# Design review: an antibody Fv against a transcriptional regulator

The site on this transcriptional regulator poses a problem of mixed chemistry. Acidic and basic side chains lie close together across its helices and loops, with a few hydrophobic groups among them. A binder has to cover the nonpolar surfaces while compensating for any charge it takes away from water.

Target sequence: MRMTIGERIKIMRESERLTSLPDTAKMLGLNRDALWRYESGKTIPNAEVIEQILNNPRFEKYALWFMTGKIAPESGQIAPALAHYGQEPTDLPPSERKIG

Starting Fv: VH: QVQLVQSGAEVKKPGASVKVSCKASGYTNINHDINWMRQAPGQGLEWMGWIIPANGRKTYADKFQGRVTFTLDTSISTAYMELSRLRSDDTAVYYCARVHDDDFDSPGGFYIWGQGTLVTVSS VL: DVVMTQSPLSLPVTLGQPASISCRSSQSLLDRYGETQLHWYLQKPGQSPQLLIYLVSNRASGVPDRFSGSGSGTDFTLKISRVEAEDVGVYYCMQESKYSDTFGQGTKLEIK

Computed backbone of the complex, before any changes:
Amino acid sequence: MRMTIGERIKIMRESERLTSLPDTAKMLGLNRDALWRYESGKTIPNAEVIEQILNNPRFEKYALWFMTGKIAPESGQIAPALAHYGQEPTDLPPSERKIG
Amino acid sequence: QVQLVQSGAEVKKPGASVKVSCKASGYTNINHDINWMRQAPGQGLEWMGWIIPANGRKTYADKFQGRVTFTLDTSISTAYMELSRLRSDDTAVYYCARVHDDDFDSPGGFYIWGQGTLVTVSS
Amino acid sequence: DVVMTQSPLSLPVTLGQPASISCRSSQSLLDRYGETQLHWYLQKPGQSPQLLIYLVSNRASGVPDRFSGSGSGTDFTLKISRVEAEDVGVYYCMQESKYSDTFGQGTKLEIK
Repeated sequence: MRMTIGERIKIMRESERLTSLPDTAKMLGLNRDALWRYESGKTIPNAEVIEQILNNPRFEKYALWFMTGKIAPESGQIAPALAHYGQEPTDLPPSERKIG
Repeated sequence: QVQLVQSGAEVKKPGASVKVSCKASGYTNINHDINWMRQAPGQGLEWMGWIIPANGRKTYADKFQGRVTFTLDTSISTAYMELSRLRSDDTAVYYCARVHDDDFDSPGGFYIWGQGTLVTVSS
Repeated sequence: DVVMTQSPLSLPVTLGQPASISCRSSQSLLDRYGETQLHWYLQKPGQSPQLLIYLVSNRASGVPDRFSGSGSGTDFTLKISRVEAEDVGVYYCMQESKYSDTFGQGTKLEIK
């Protein structure tokens, strides 16, 4: 199952040990509720927001992973530490399971 | 200015289904969830779930799981809520609502509400 | 689900006097990341609900400064410093989470 954009943001944030959403939003220049909504999957960030997040010095090393799932360690592009461990259970309610 | 305009009042018999529409007029951001609530006469608000127009991801409140379906017609900027196997206690005003539309880092809370759709279920 | 309990359920107030509405959650709304998704709405007679306060204490656009919100953890309060006739209606607190939003039962504010 492909991770949502919000799940990837959360993985990067937690891999950087940024446990405070208000502080992380402030660091990224975002409204604190917006970051919560992105990570919760209630709002899809637009390209400008994604660029703003990935240009941050804490996250730019994950940009290739974020966009493609690939890495290039020889170019300084790596996966977040929690990329292999921390995929959350699906956040969809039971109603999304009722298919043929 | 964005407005959410809902379909008109409906009268249904027990066992039937109802489909309420919620059309966004004006400029709207399809990346935000559209939430559905209801309010029985003289009672409080009850959340039913949400859907994101841009990708169709959705969540149903447990109480309505198996009876409610959210759908979209993005060509006319419209979300739908369908409630099946209606009972008399489904009589309520149904609302769609969402966060503010003016950017992707808007404050939380449901800033924009539809006008409500009365659904009456009576035999 | 998180249960939201409001008190009082009925609040008669004299014009110009303060009013206070309590909202309690069945579990802490402060997540481990420091977020508290607690909002307040007013439903005036015959109207759709309108947002008053978001994220505990922030007034929505156009809301007069006589409205204020406060609280943390499980206990939250909406205050109106001087009640006006246009403030009549039912006030709801709401918690927002990833899978479930829940409203309090409502507090009906009336001018006595």

Numbering runs sequentially along each chain and follows no antibody scheme. All structures and effects on binding described here come from computation, and none has been measured. Each round modifies the current lead, which is initially the starting Fv.

## Round 1: heavy-chain Asp33Pro

Heavy-chain Asp33, in CDR-H1, forms a salt bridge with target Arg37. It also rests against target Lys42, and their backbones share a hydrogen bond.

The proline variant is predicted to bind worse and is dropped. It has no reliably modelled binding position. Proline lacks an amide hydrogen and restricts the main chain, so it may disrupt the backbone pairing.

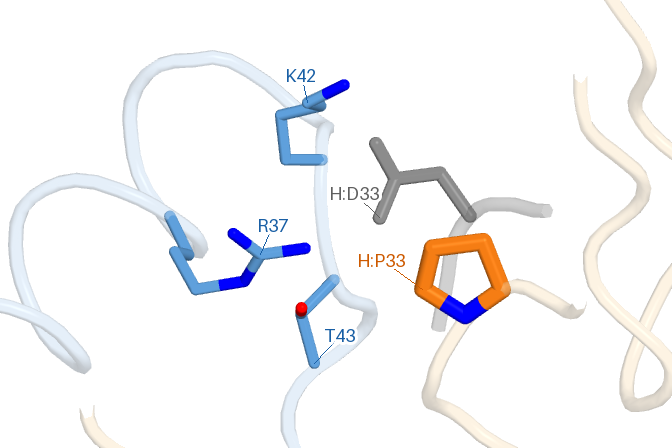
Heavy-chain Asp33Pro, with the old side chain gray, the new one orange, and target Arg37, Lys42 and Thr43 blue. The close-ups each come from a single predicted structure, whose polar contacts are dashed; the text follows the consensus of the predictions, so the two can differ.

## Round 2: heavy-chain Asp105His

Heavy-chain Asp105, in CDR-H3, lies against target Asn31.

Against the current lead, the histidine variant roughly ties on predicted affinity and is not kept. Histidine finds no lasting partner, and light-chain Tyr99 loses its hydrogen bonds to the backbone of target Thr90, Asp91 and Leu92. These contacts seem to contribute little.

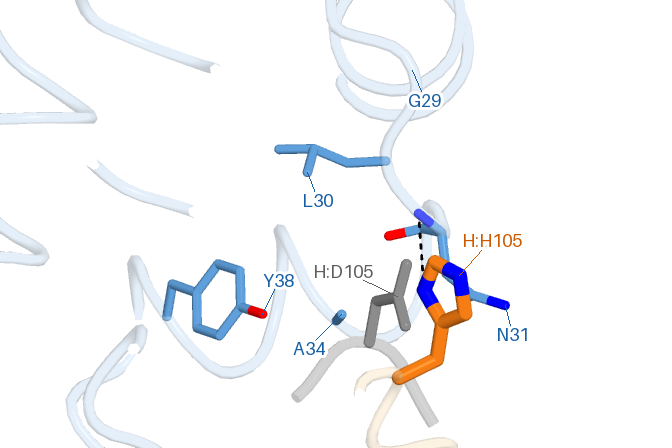
Heavy-chain Asp105His near target Asn31, Ala34 and Tyr38.

## Round 3: light-chain Asp101Glu

Light-chain Asp101, in CDR-L3, makes a salt bridge with target Lys42. Glutamate extends the acid by one methylene.

Modelled binding resembles that of the current lead, so aspartate stays. The salt bridge survives, which probably explains the tolerance, although light-chain Lys98 and Tyr99 give up some contacts in the target's Thr90–Asp91 stretch.

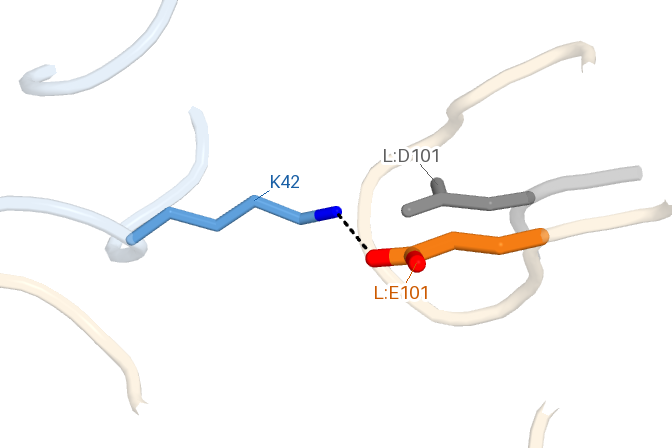
Light-chain Asp101Glu beside target Lys42.

## Round 4: heavy-chain Lys58Val, Val99Ile and Gly108Leu with light-chain Tyr99Arg

Heavy-chain Lys58, in CDR-H2, grazes target Pro93 and Glu96. In CDR-H3, heavy-chain Val99 leans on target Arg37, and the backbone of heavy-chain Gly108 hydrogen-bonds to target Asp33. Light-chain Tyr99, in CDR-L3, lies along target Thr90 to Pro93 and bonds to the backbone there.

This combination is expected to bind worse and is set aside. Its placement on the target is uncertain. Leucine could crowd a site suited to glycine, but no single substitution can be blamed.

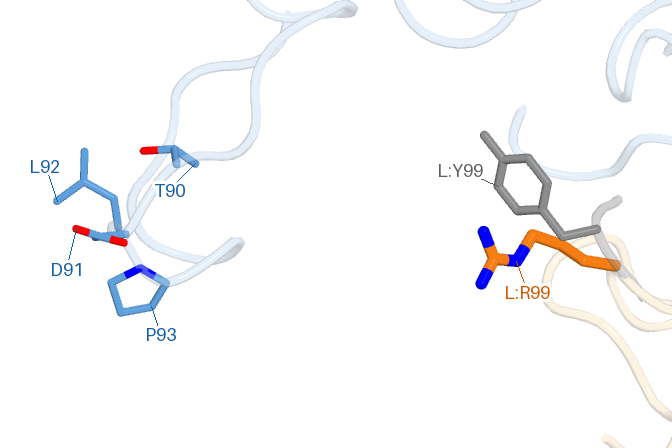
Light-chain Tyr99Arg with target Thr90, Asp91, Leu92 and Pro93.

## Round 5: heavy-chain Asn55Tyr

Heavy-chain Asn55, in CDR-H2, touches target Ile44. Tyrosine puts an aromatic ring beside that hydrophobic side chain.

The variant loses to the current lead on computed affinity and is discarded. No dependable bound structure emerges. The ring may be too large for the available space.

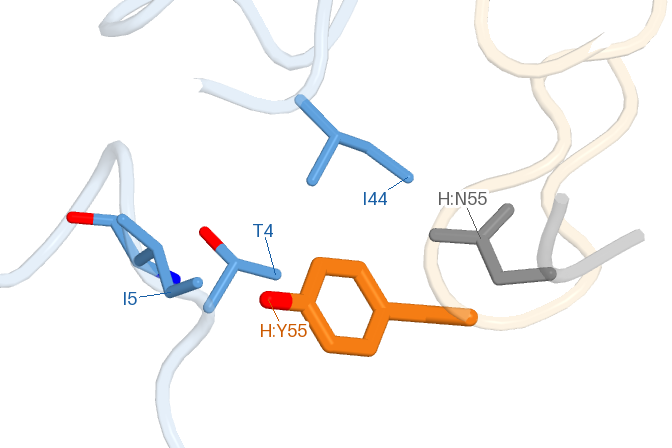
Heavy-chain Asn55Tyr laid onto the earlier design's pose, with target Thr4, Ile5 and Ile44.

## Round 6: heavy-chain Val99Ile

Heavy-chain Val99, which contacts target Arg37, now becomes isoleucine with no accompanying changes.

Predicted binding is close to that of the current lead, and valine stays. Isoleucine makes the same contact, while light-chain Tyr99 loses its hydrogen bond to target Thr90. The extra carbon appears to fit, so this substitution alone does not account for round 4.

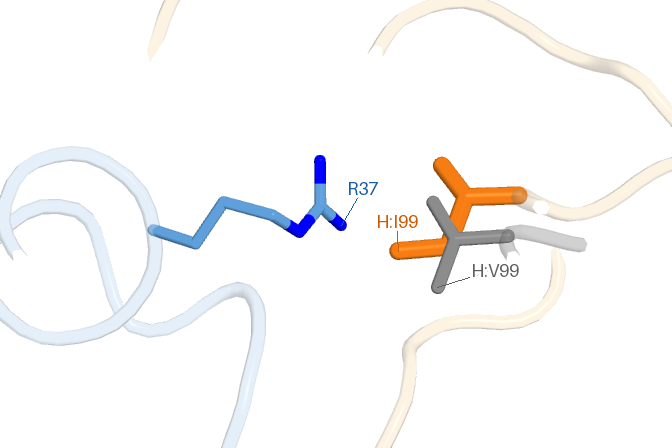
Heavy-chain Val99Ile beside target Arg37.

## Round 7: light-chain Gln37Ser

Light-chain Gln37, in CDR-L1, sits against target Trp36.

With serine, the Fv is predicted to bind worse, and glutamine is retained. The complex cannot be modelled with confidence. Serine is also polar but is probably too short to cover the tryptophan.

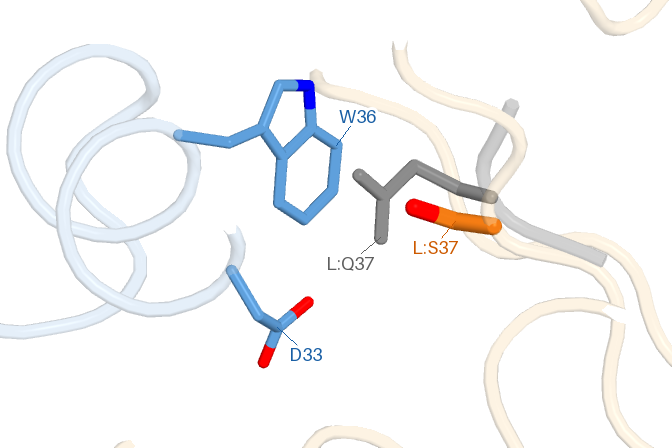
Light-chain Gln37Ser with target Asp33 and Trp36.

## Round 8: light-chain Tyr99Asn

Light-chain Tyr99 lies along target Thr90 to Pro93, near the C terminus, and hydrogen-bonds to the backbone of target Thr90, Asp91 and Leu92.

The asparagine variant wins on predicted affinity and becomes the current lead. Asparagine has no persistent contact with the target, and light-chain Lys98 no longer touches target Asp91. The contacts do not explain the gain, though the ties in rounds 2, 3 and 6 also suggest that holding this segment is worth little.

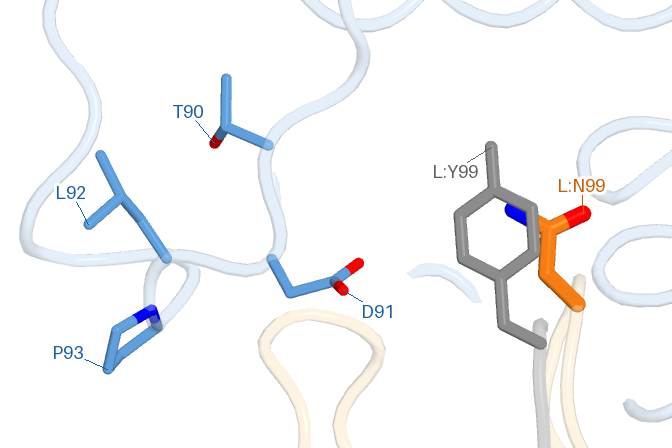
Light-chain Tyr99Asn with target Thr90 through Pro93.

## Round 9: heavy-chain Arg57Ser

In the current lead, heavy-chain Arg57 of CDR-H2 rests on target Thr4.

Computed binding by the serine variant trails that of the lead, so arginine stays. Serine makes no stable contact, which suggests that reaching the target's N-terminal region takes a long side chain.

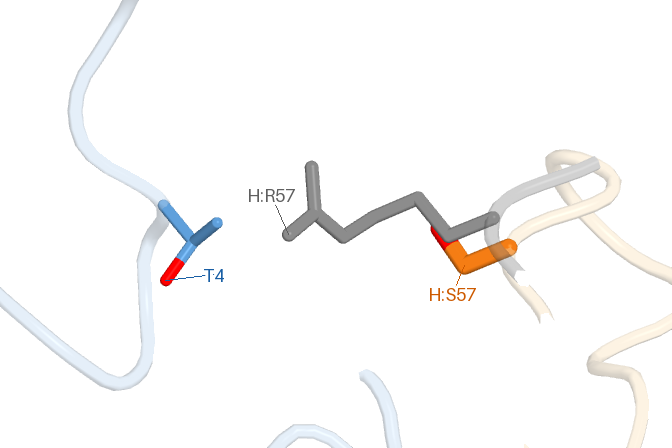
Heavy-chain Arg57Ser near target Thr4.

## Round 10: light-chain Asp101Trp

Light-chain Asp101, the salt-bridge partner of target Lys42, is exchanged for a large neutral aromatic residue.

This variant is predicted to bind far worse and is rejected. No trustworthy bound arrangement is found. Since glutamate is tolerated here, the likely cause is the missing charge, the bulk of the indole, or both.

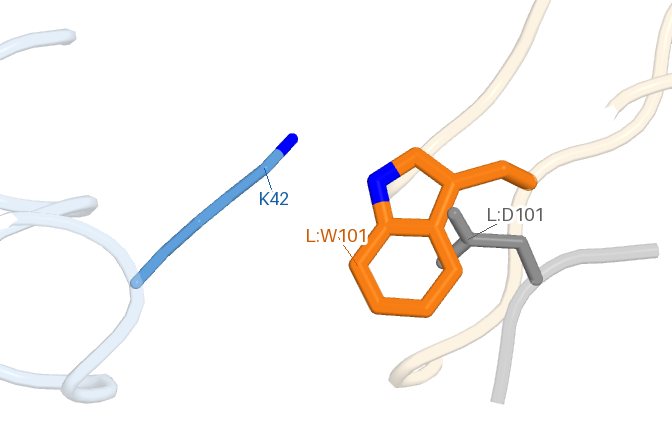
Light-chain Asp101Trp beside target Lys42.

## Round 11: light-chain Tyr33Asp

In the current lead, light-chain Tyr33 of CDR-L1 touches target Leu21, and a hydrogen bond joins their backbones.

The aspartate variant wins on modelled affinity by a large margin and becomes the current lead. It keeps both interactions with target Leu21, forms salt bridges with target Lys10 and Arg13, and nestles against that arginine. Nearby, light-chain Asp31 gains a hydrogen bond to target Trp36, and light-chain Glu35 gains contact with target Leu21 and Trp36. The new charge pairs and closer loop fit probably outweigh repulsion from the neighbouring target Glu14 and Glu39.

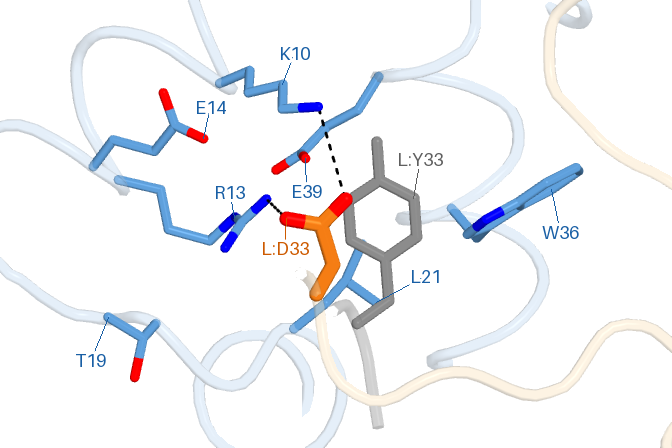
Light-chain Tyr33Asp among target Lys10, Arg13, Glu14, Leu21 and Glu39.

## Round 12: heavy-chain Lys58Arg

Heavy-chain Lys58 has no consistent contact with the target in the current lead. Arginine preserves its positive charge.

Predicted binding falls behind that of the lead, and lysine stays. Arginine does not engage the target either, so the contacts leave this loss unexplained.

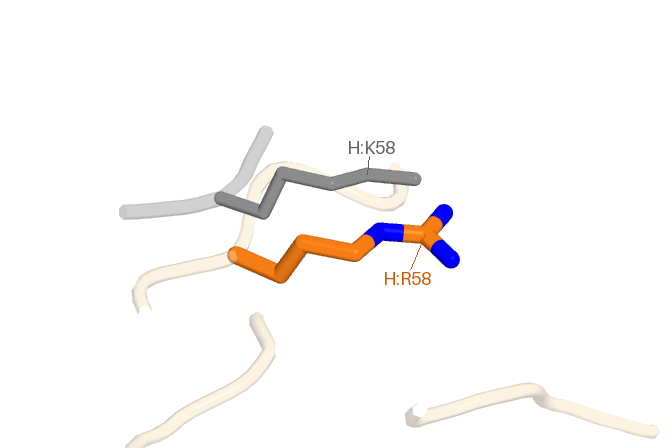
Heavy-chain Lys58Arg, with no target residue close enough to draw.

## Round 13: heavy-chain Ile34Leu

Heavy-chain Ile34 belongs to CDR-H1 but has no regular partner on the target.

The leucine variant is expected to bind about as well as the current lead and is not carried forward. Leucine likewise makes no lasting contact, and the two hydrophobic isomers presumably serve equally well within the antibody.

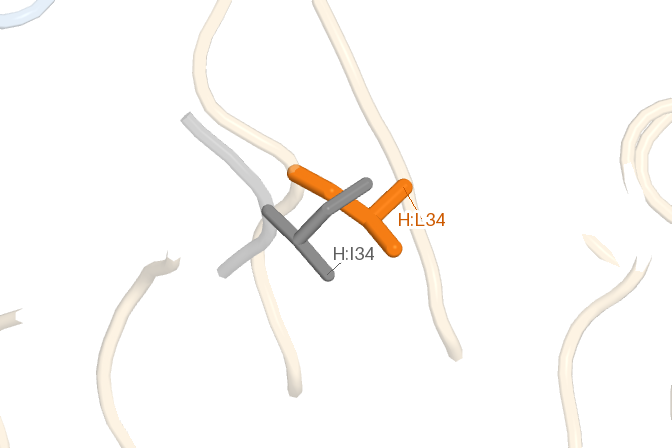
Heavy-chain Ile34Leu, with no target residue near enough to show.

## Round 14: light-chain Glu35Met

Light-chain Glu35, in CDR-L1, forms a salt bridge with target Arg32 and lies against target Leu21, Pro22 and Trp36.

Methionine roughly ties with the current lead on computed affinity, so glutamate remains. The new side chain touches the same residues without the salt bridge. Either packing matters more than charge here, or added hydrophobic contact offsets the lost pair.

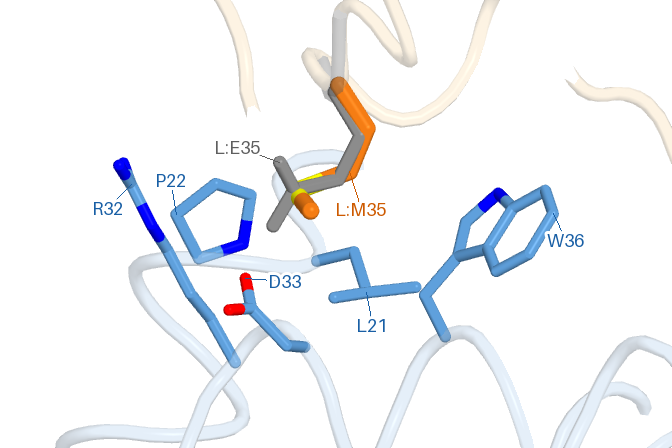
Light-chain Glu35Met with target Leu21, Pro22, Arg32 and Trp36.

## Round 15: heavy-chain Val99Arg and Ser106His with light-chain Ser97Asp and Lys98Val

In CDR-H3, heavy-chain Val99 contacts target Arg37, and heavy-chain Ser106 brushes target Asp33. In CDR-L3, the backbone of light-chain Ser97 hydrogen-bonds to target Lys42, and light-chain Lys98 rests on target Ser40.

Predicted binding trails far behind that of the current lead, and the set is dropped. Heavy-chain Arg99 gains a salt bridge with target Asp33 but sits against the like-charged target Arg37, while heavy-chain His106 finds no steady partner. Both light-chain replacements preserve the earlier contacts. Elsewhere, light-chain Leu55 picks up target Arg32, and light-chain Asp33 loses its packing against target Arg13. Repulsion between the arginines at heavy-chain 99 and target 37 is a plausible cause, but it is not tested alone.

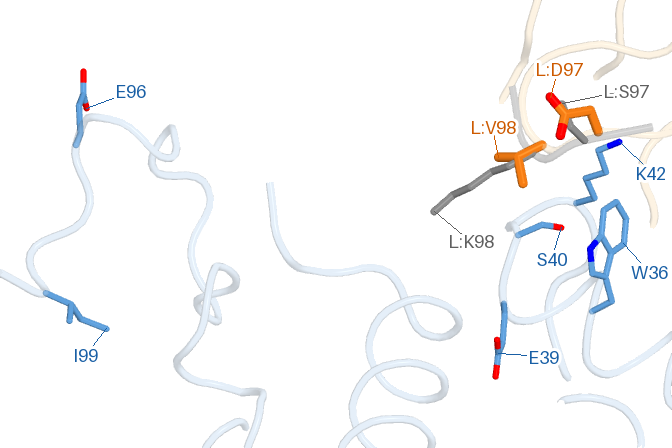
Light-chain Lys98Val and Ser97Asp with target Trp36, Glu39, Ser40 and Lys42.

## Round 16: heavy-chain Asp33Ala, Ile52Val and Asp105Gly with light-chain Leu55Met

Heavy-chain Asp33 has its salt bridge to target Arg37 and its backbone pairing with target Lys42. Heavy-chain Ile52, in CDR-H2, covers target Lys42 and Ile44, while heavy-chain Asp105 only skims target Asn31. Light-chain Leu55, in CDR-L2, touches target Asp33.

This combination is predicted to bind better and becomes the current lead. Heavy-chain Ala33 gives up the salt bridge but keeps the backbone hydrogen bond and packing with target Lys42. The other replacements retain their contacts, and heavy-chain Arg57 gains a hydrogen bond to the backbone of target Arg2.

Removing two carboxylates may lower the cost of shedding water, although no substitution can be credited individually. The tolerance of alanine in this set suggests that proline's problem in round 1 lies more in the backbone than in the lost charge.

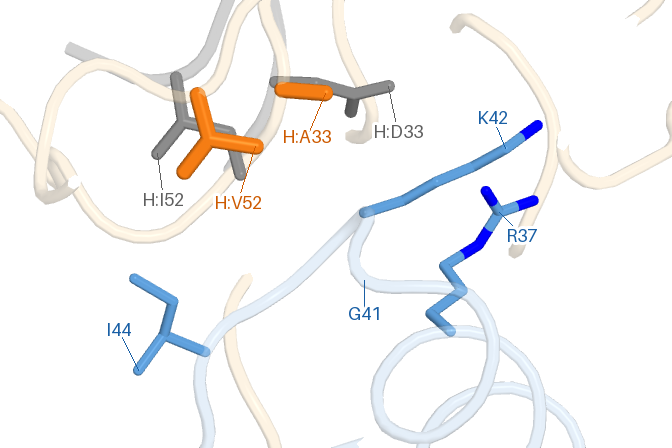
Heavy-chain Ile52Val and Asp33Ala with target Arg37, Gly41, Lys42 and Ile44.

## The resulting design

The round 16 lead is the best overall, with far better predicted binding than the starting Fv and a confidently modelled interface. It carries heavy-chain Asp33Ala, Ile52Val and Asp105Gly, together with light-chain Tyr33Asp, Leu55Met and Tyr99Asn.

Final Fv: VH: QVQLVQSGAEVKKPGASVKVSCKASGYTNINHAINWMRQAPGQGLEWMGWIVPANGRKTYADKFQGRVTFTLDTSISTAYMELSRLRSDDTAVYYCARVHDDDFGSPGGFYIWGQGTLVTVSS VL: DVVMTQSPLSLPVTLGQPASISCRSSQSLLDRDGETQLHWYLQKPGQSPQLLIYMVSNRASGVPDRFSGSGSGTDFTLKISRVEAEDVGVYYCMQESKNSDTFGQGTKLEIK

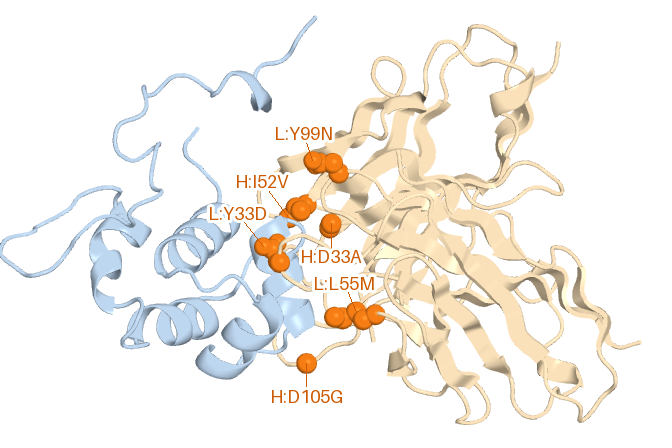
The final complex, with the target pale blue, the binder pale orange, and side chains that differ from the start as orange spheres.

## What this target wants

The predictions favor light-chain acids facing the target's basic residues. Aspartate at light-chain 33, paired with target Lys10 and Arg13, gives the largest single predicted gain. Light-chain Glu96 bridges target Arg37 and Lys42, and either aspartate or glutamate at light-chain 101 serves that same lysine.

Along target Lys42 to Ile44, the models favor backbone hydrogen bonds from heavy-chain 31 and 33, where alanine can suffice at the latter. Heavy-chain His32 bonds to target Thr43, while heavy-chain Trp50, a branched aliphatic residue at heavy-chain 52 and the compact heavy-chain Asn55 supply packing. Valine or isoleucine at heavy-chain 99 suits target Arg37.

Elsewhere, reach appears to matter. The preferred residues are glutamine at light-chain 37 against target Trp36, glutamate or methionine at light-chain 35 across target Leu21 and Pro22, and arginine at heavy-chain 57 toward the target's N terminus. Contact with target Thr90 to Pro93 looks dispensable, with asparagine favored over tyrosine at light-chain 99.

The predictions argue against proline at heavy-chain 33, large aromatics at heavy-chain 55 or light-chain 101, and shortening light-chain 37 or heavy-chain 57 to serine. Arginine is disfavored at heavy-chain 58 for no evident reason, and is suspect at heavy-chain 99, beside the target's own positive charge.